A nanobody against a mechanosensitive ion channel from Methanoculleus

The target, a Methanoculleus mechanosensitive ion channel or one domain of it: MVTLPNSKVSSSVIVNYALPDVKLKIKIPISAAYGSDIKRVKEILIEIGCEAAARSKYVLSDPAPSAYFLEFGASSLDFMLIIWARAFNLAWDVQDYVNTRVYERFAEEGIEIPFPQMDVHMRE

The starting nanobody (VHH): QVQLQESGGGLVQAGGSLRLSCTVSGRTSSVYAMGWFRQAAGKGREFVAAMYLLSGRTYHTDSVKGRFTISKDSAKNTMYLQMNSLKPEDTAVYYCAHLLGISGSTGDAEADNWGQGTQVTVSS

Predicted structure:
Amino acid sequence: MVTLPNSKVSSSVIVNYALPDVKLKIKIPISAAYGSDIKRVKEILIEIGCEAAARSKYVLSDPAPSAYFLEFGASSLDFMLIIWARAFNLAWDVQDYVNTRVYERFAEEGIEIPFPQMDVHMRE
Amino acid sequence: QVQLQESGGGLVQAGGSLRLSCTVSGRTSSVYAMGWFRQAAGKGREFVAAMYLLSGRTYHTDSVKGRFTISKDSAKNTMYLQMNSLKPEDTAVYYCAHLLGISGSTGDAEADNWGQGTQVTVSS
Repeated sequence: MVTLPNSKVSSSVIVNYALPDVKLKIKIPISAAYGSDIKRVKEILIEIGCEAAARSKYVLSDPAPSAYFLEFGASSLDFMLIIWARAFNLAWDVQDYVNTRVYERFAEEGIEIPFPQMDVHMRE
Repeated sequence: QVQLQESGGGLVQAGGSLRLSCTVSGRTSSVYAMGWFRQAAGKGREFVAAMYLLSGRTYHTDSVKGRFTISKDSAKNTMYLQMNSLKPEDTAVYYCAHLLGISGSTGDAEADNWGQGTQVTVSS
């Protein structure tokens, strides 16, 4: 991981850091209910990744966002959206944006957000 | 940056049809969502229709649903607005736009770049 130093210029000495041009992979897990259309979920995730790249100079459009169906989870179909960025400190902002947009797009598209499966016994 | 050029406007009788075109050039690899807005004389721009280019998912404002259809020809980098059953209240300057995102729940979209506009006039 490469961090940007908080440099301070003092006296006649200037410290220059040659920071590498780093592309950071941001991995965002997304789940959809069983029965969801896997191809459609992937398309929505990629579109949201493209939205994130268009809204921020630091989120890259190249490499392009990618989406993977990873596994059959206990209560959900589990996906991964991959977005590339130049700034490490953007991960929370990107994840917040993506999660918000997933919530909205899944509602628009009729894709159910999963919730945990459990047995609930009412006390008698 | 992308450049957008509209064409296909003109004068048409009420009940008639017209097809608008928007040719996209420049950095087209970053274009993932496109839309149409219109502006009647003395009014603000209003959302008409939008499309995600990957999925082909489309959105239309209520006043044009069933009458207007947004589509694309990826080989020509061209987006279309087919306008059927035209009414005098459809008279406006029509703009194509590159979109930052589409809100299906509100029937609206956020644009960051616009074409020059094309006049559509619908006579009674």

The site was a helical surface rich in charge. Target glutamates E43, E47, E51, E108 and E109 and arginines R55, R101 and R105 lay alongside the less polar I46, C50, A54 and Y97. The binder met this surface with all three of its recognition loops, CDR1, CDR2 and CDR3. Residues are numbered sequentially along each chain, not by an antibody scheme.

All structures and changes in binding were computed, and none was measured. Each candidate was made from, and compared with, the best design up to that point, called the parent sequence.

1. E110T replaced a CDR3 glutamate that formed a salt bridge with target R55. The candidate was predicted to bind worse. It could not be placed reliably on the target, but a likely reason was that a short, neutral threonine could not supply the charge pairing.

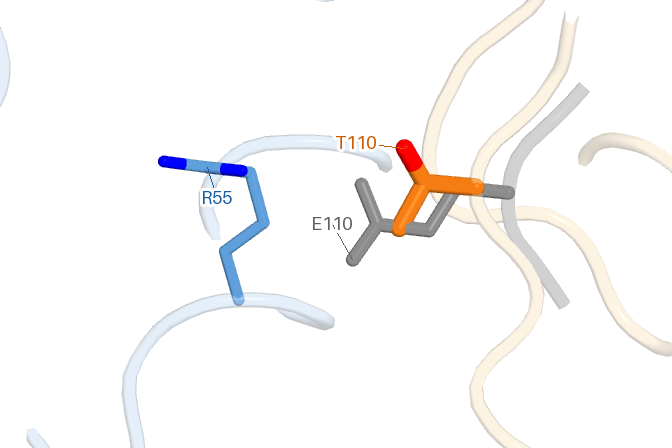
Binder edit E110T beside target R55, with the old side chain in gray, the new one in orange and the target in blue. Dashes in these pictures mark polar contacts in a single prediction; the text follows the consensus of the predictions, so the two can differ.

2. V31I altered a CDR1 residue with no steady hold on the target, and L100I a CDR3 residue that rested against target A54. Predicted binding was better, and this became the parent sequence. Binder I31 made no lasting contact, while I100 kept the packing and added a backbone hydrogen bond to target R55. Target E51 exchanged its hydrogen bond partner, binder Y52, for Y32, and binder L54 reached target E47. The earlier branching of isoleucine may have settled CDR3 favorably, though neither edit was tested alone.

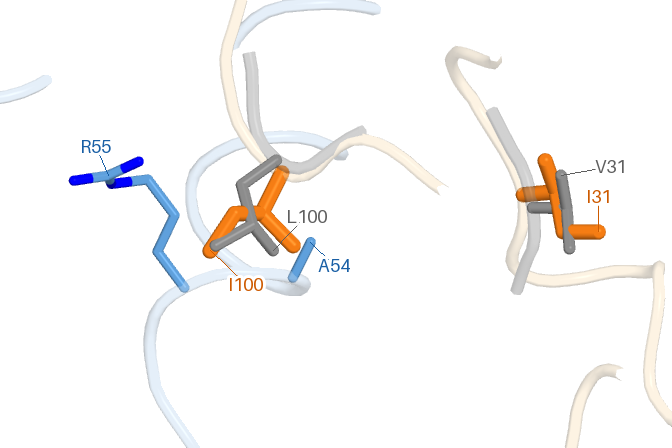
Binder edits L100I and V31I, with target A54 and R55.

3. I102V removed one carbon from a CDR3 residue whose backbone hydrogen-bonded to target R101. The candidate was predicted to bind far worse. That bond survived, but those from binder Y32 to target E51 and from the binder I100 backbone to target R55 disappeared. The contacts did not readily explain so large a drop; perhaps the isoleucine supported the shape of the loop.

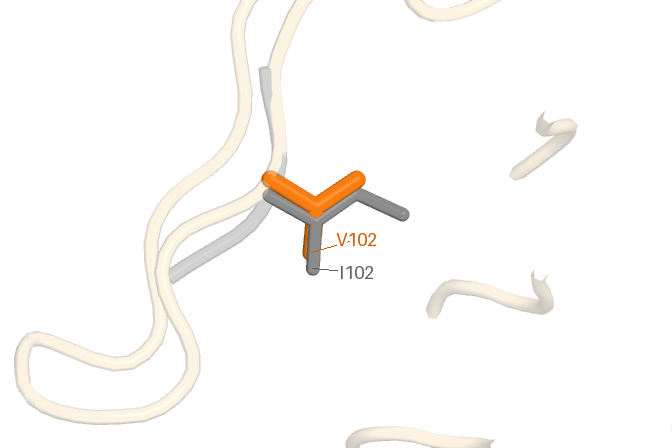
Binder edit I102V, with no target residue near enough to be drawn.

4. G101F put an aromatic ring on a CDR3 glycine that only grazed target E51 and R55. This candidate was predicted to bind better and became the parent sequence. Binder F101 lay against target E51, R55 and R101, whose charged tips sit on hydrocarbon stems that a flat ring can cover. The added packing apparently outweighed the loss of binder L54's contact with target E47 and of the same hydrogen bonds that candidate 3 had lost.

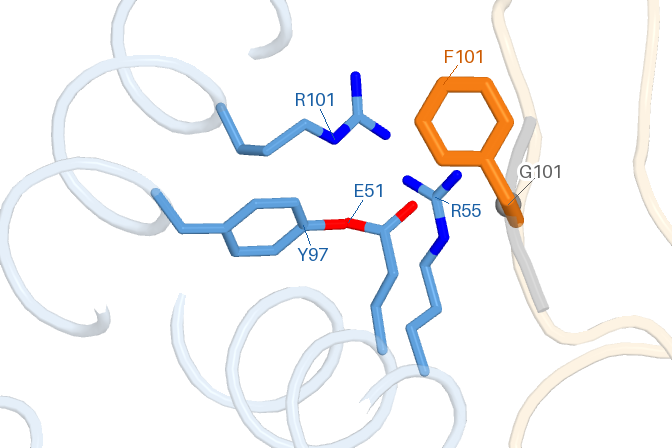
Binder edit G101F among target E51, R55, Y97 and R101.

5. I100D and T106G both fell in CDR3, where I100 packed against target A54 and R55 and T106 had no regular partner. Binding was predicted to be far worse, and no dependable model of the complex emerged. Aspartate probably suited the nonpolar contact poorly despite the nearby arginine, and glycine may also have loosened the loop.

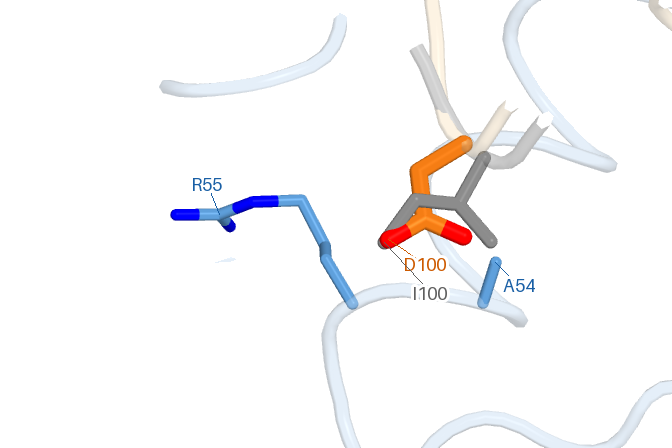
Binder edit I100D, with target A54 and R55.

6. S55T added a methyl group to a CDR2 serine that touched target E43 and hydrogen-bonded to E47 through both backbone and side chain. The result was predicted to bind far worse. Threonine packed against target E47 and still bonded to it, but lost the backbone bond and the E43 contact. Binder Y52, L54 and R57 also lost their packing on target R105, E43 and E109, respectively. The extra bulk seemed to have displaced the loop.

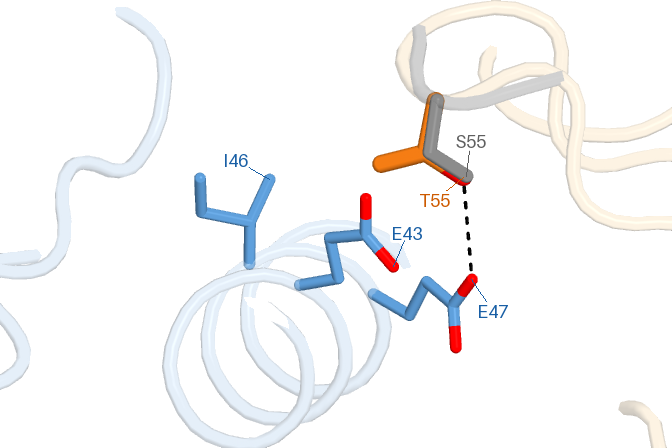
Binder edit S55T near target E43, I46 and E47, with the old binder laid onto the new pose.

7. R57Q changed a CDR2 arginine that packed and formed a salt bridge with target E109, close to the like charge of target R40. G104Y changed a CDR3 glycine whose backbone bonded to target E108. The candidate was predicted to bind far worse. Binder Q57 gave up the salt bridge but kept the packing and bonded to target R40, while Y104 kept its backbone bond and packed against target E108. Neighboring CDR2 contacts were rearranged. These mixed changes did not identify a cause.

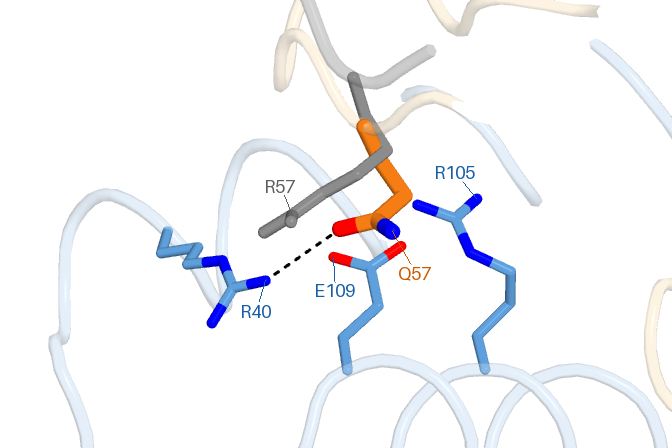
Binder edit R57Q, with target R40, R105 and E109.

8. Y52F removed the hydroxyl from a CDR2 tyrosine that lay against target E47 and R105 and hydrogen-bonded to the latter. With it came G104Y, again at the glycine bonded to target E108. Predicted binding was far worse, and the pose was uncertain. The missing hydroxyl could have been responsible, but so could a bulky residue at binder position 104, a feature shared with candidate 7.

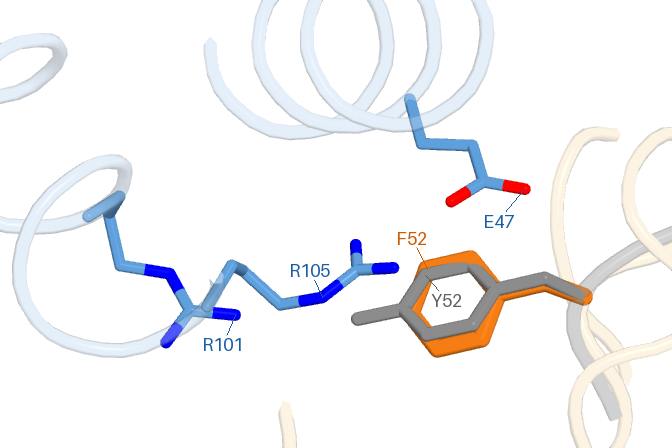
Binder edit Y52F near target E47, R101 and R105, with the candidate laid onto the parent's pose.

9. Y32T shortened a CDR1 residue that covered target C50 and E51. The candidate was predicted to bind worse. Threonine reached only C50, and several CDR2 contacts shifted. A broad ring was probably needed to span both target residues.

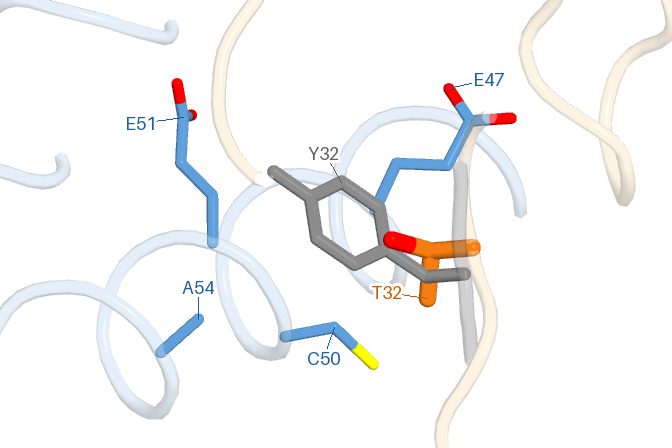
Binder edit Y32T, with target E47, C50, E51 and A54.

10. R57A removed the arginine paired with target E109, and F101Y added a hydroxyl to the ring lying on target E51, R55 and R101. Predicted binding was about the same, so the parent sequence stayed. Binder A57 only brushed target R105 and E109, and Y101 kept its packing except on E51. The salt bridge therefore looked dispensable, unless the tyrosine or the accompanying shifts in CDR2 had made up for it.

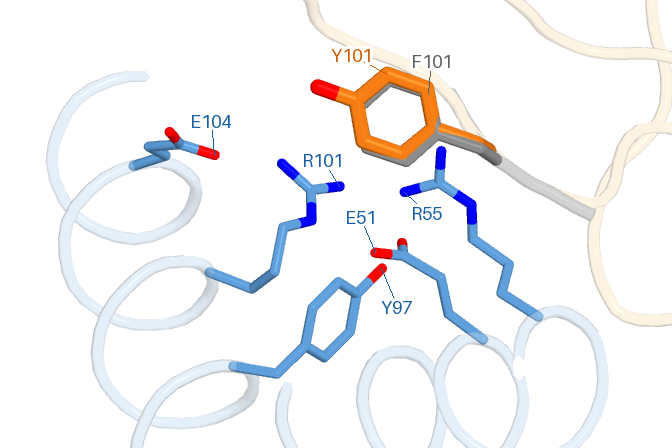
Binder edit F101Y among target E51, R55, Y97, R101 and E104.

11. I102P and S105H changed CDR3 residues whose backbones bonded to target R101 and E108, respectively. This candidate was predicted to bind far worse. Neither new residue held a steady contact. Proline restricts the backbone and lacks an amide hydrogen, and histidine is much larger than serine, so either might have pulled the loop out of register.

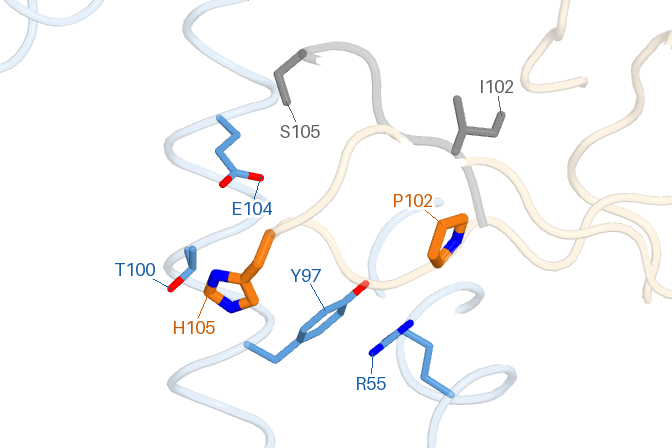
Binder edits I102P and S105H near target R55, Y97, T100 and E104, with the old binder laid onto the new pose.

12. I102E and G104N placed polar side chains where the CDR3 backbone bonded to target R101 and E108. Binding was predicted to be far worse, with no trustworthy placement of the binder. Target arginines nearby did not guarantee a benefit from an added acid. The loop may have depended on isoleucine's shape, glycine's freedom to bend, or both.

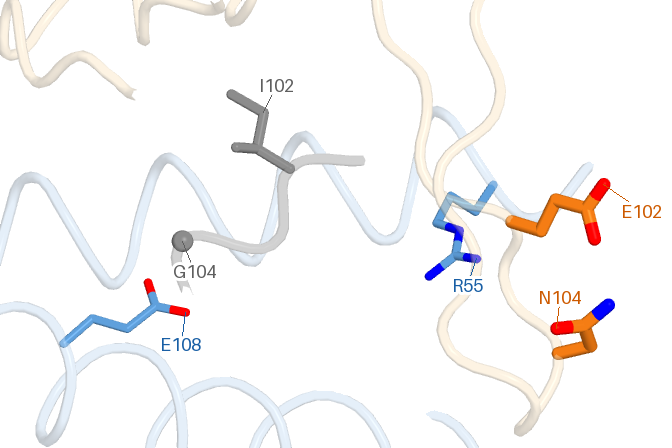
Binder edits I102E and G104N near target R55 and E108, with the candidate laid onto the parent's pose.

13. R57L replaced the arginine paired with target E109, and S105G the serine whose backbone bonded to target E108. The candidate was predicted to bind far worse. Leucine kept the packing without the salt bridge, glycine lost its hold on the target, and binder I100 came away from target R55. Since candidate 10 had tolerated losing the arginine, suspicion fell more on S105G, though it was not isolated.

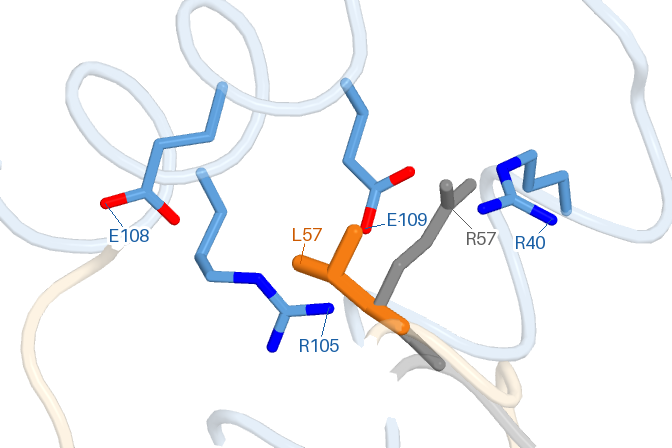
Binder edit R57L, with target R40, R105, E108 and E109.

14. Y32F took the hydroxyl off the ring covering target C50 and E51, while L54Y enlarged a CDR2 residue resting on target E43 and I46. Predicted binding was essentially unchanged, and the parent sequence was retained. Both new rings kept those partners, and binder Y59 gained a hydrogen bond to target E109. At both edited positions, packing seemed to matter more than the presence of a hydroxyl.

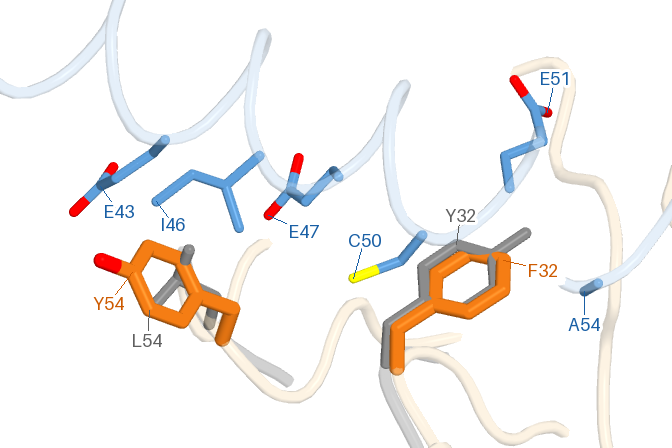
Binder edits Y32F and L54Y, with target E43, I46, E47, C50, E51 and A54.

15. I31A in CDR1 and L99M in CDR3 changed residues that had no consistent contact with the target. The candidate was predicted to bind better and became the parent sequence. Neither new side chain engaged the target steadily, so the contacts did not explain the gain. An indirect effect on how the loops sat was possible.

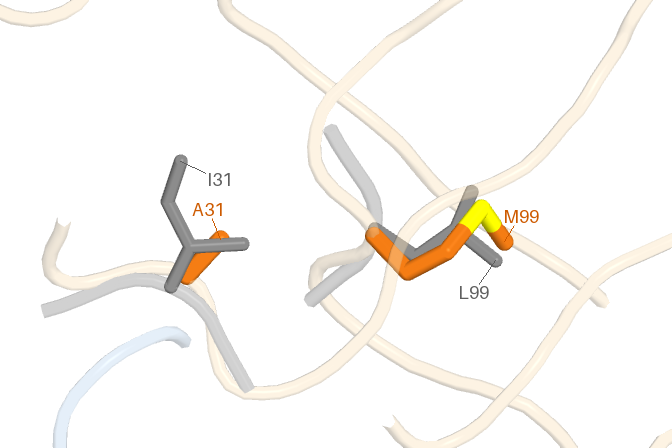
Binder edits I31A and L99M, with no target residue near enough to be drawn.

16. Y52S removed the ring lying on target E47 and R105, and S55A removed the hydroxyl of the serine bonded to target E47. The result was predicted to bind far worse and had no well-defined pose. CDR2 had probably lost both a packing surface and a polar anchor, although their shares could not be separated.

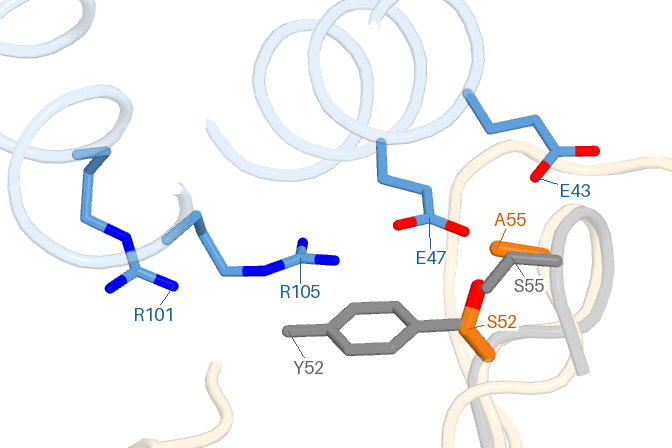
Binder edits Y52S and S55A near target E43, E47, R101 and R105, with the candidate laid onto the parent's pose.

17. L54F changed the leucine on target E43 and I46, and S55D the serine on target E43 and E47. Predicted binding was far worse, and the binder's position could not be established. A ring at binder position 54 had been tolerated in candidate 14, so the likelier cause was the aspartate, a negative charge facing the target's glutamates.

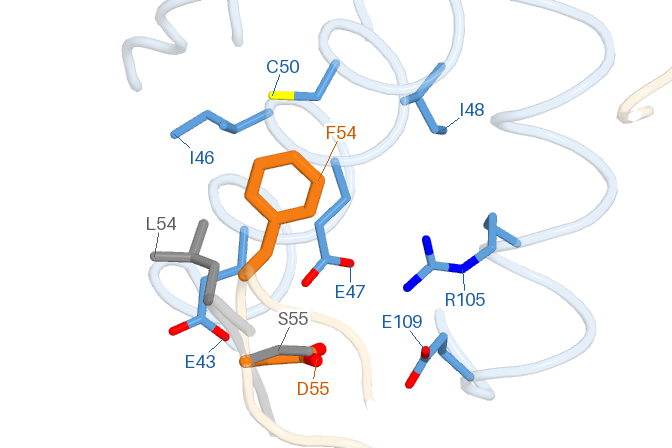
Binder edits L54F and S55D near target E43, I46, E47, I48, C50, R105 and E109, with the candidate laid onto the parent's pose.

18. Y32R and Y52S replaced the tyrosines that packed on target C50 and E51 and on target E47 and R105, respectively. The candidate was predicted to bind far worse, and its pose remained unresolved. Any attraction between the new arginine and target E51 presumably failed to repay the loss of both rings.

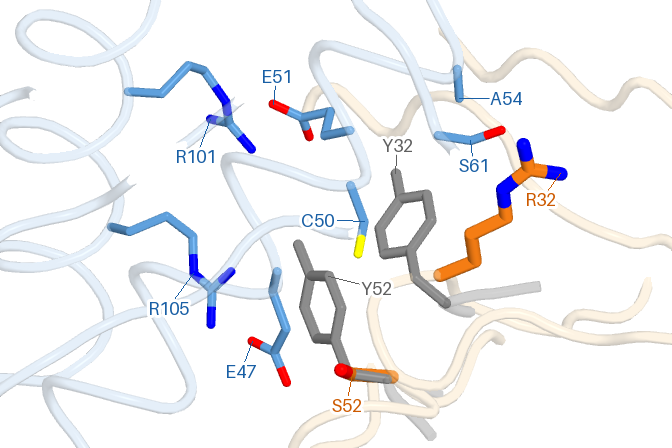
Binder edits Y52S and Y32R near target E47, C50, E51, A54, S61, R101 and R105, with the candidate laid onto the parent's pose.

The best design overall was candidate 15: QVQLQESGGGLVQAGGSLRLSCTVSGRTSSAYAMGWFRQAAGKGREFVAAMYLLSGRTYHTDSVKGRFTISKDSAKNTMYLQMNSLKPEDTAVYYCAHMIFISGSTGDAEADNWGQGTQVTVSS

It differed from the start by V31A, L99M, L100I and G101F. It was predicted to bind far better than the starting nanobody, and its interface was modelled with confidence.

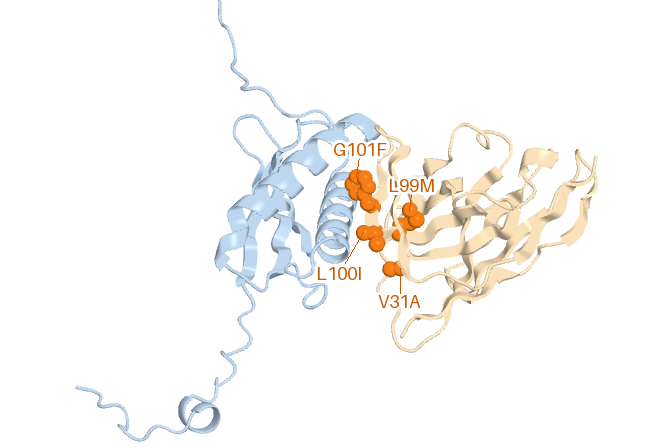
The whole final complex, with the target in pale blue, the binder in pale orange and the side chains that differ from the start as orange spheres.

Although the site was highly charged, the predictions favored rings and nonpolar side chains laid across it. On the binder, that meant an aromatic residue at 32 over target C50 and E51, isoleucine at 100 against target A54 and R55, and an aromatic residue at 101 against target R55 and R101. Only G101F was shown to improve predicted binding by itself. Binder A31 and M99 were favored as a pair, without steady target contacts.

In CDR2, the predictions favored a small serine at 55 bonded to target E47 and, judging from paired edits, tyrosine at 52 against target E47 and R105. Position 54 accepted leucine or tyrosine. In CDR3, they favored keeping I102, G104 and S105, whose backbones bonded to target R101 and E108, though only I102 was tested alone. Of the binder's charged residues, E110 opposite target R55 appeared more valuable than R57 opposite target E109.

The predictions argued against extra bulk or negative charge at binder position 55, against losing the rings at 32 and 52, and against candidates with acids at 100 or 102. They also counselled caution with conservative edits where the backbone made the contact: one carbon added at 55 or removed at 102 was enough to make predicted binding far worse.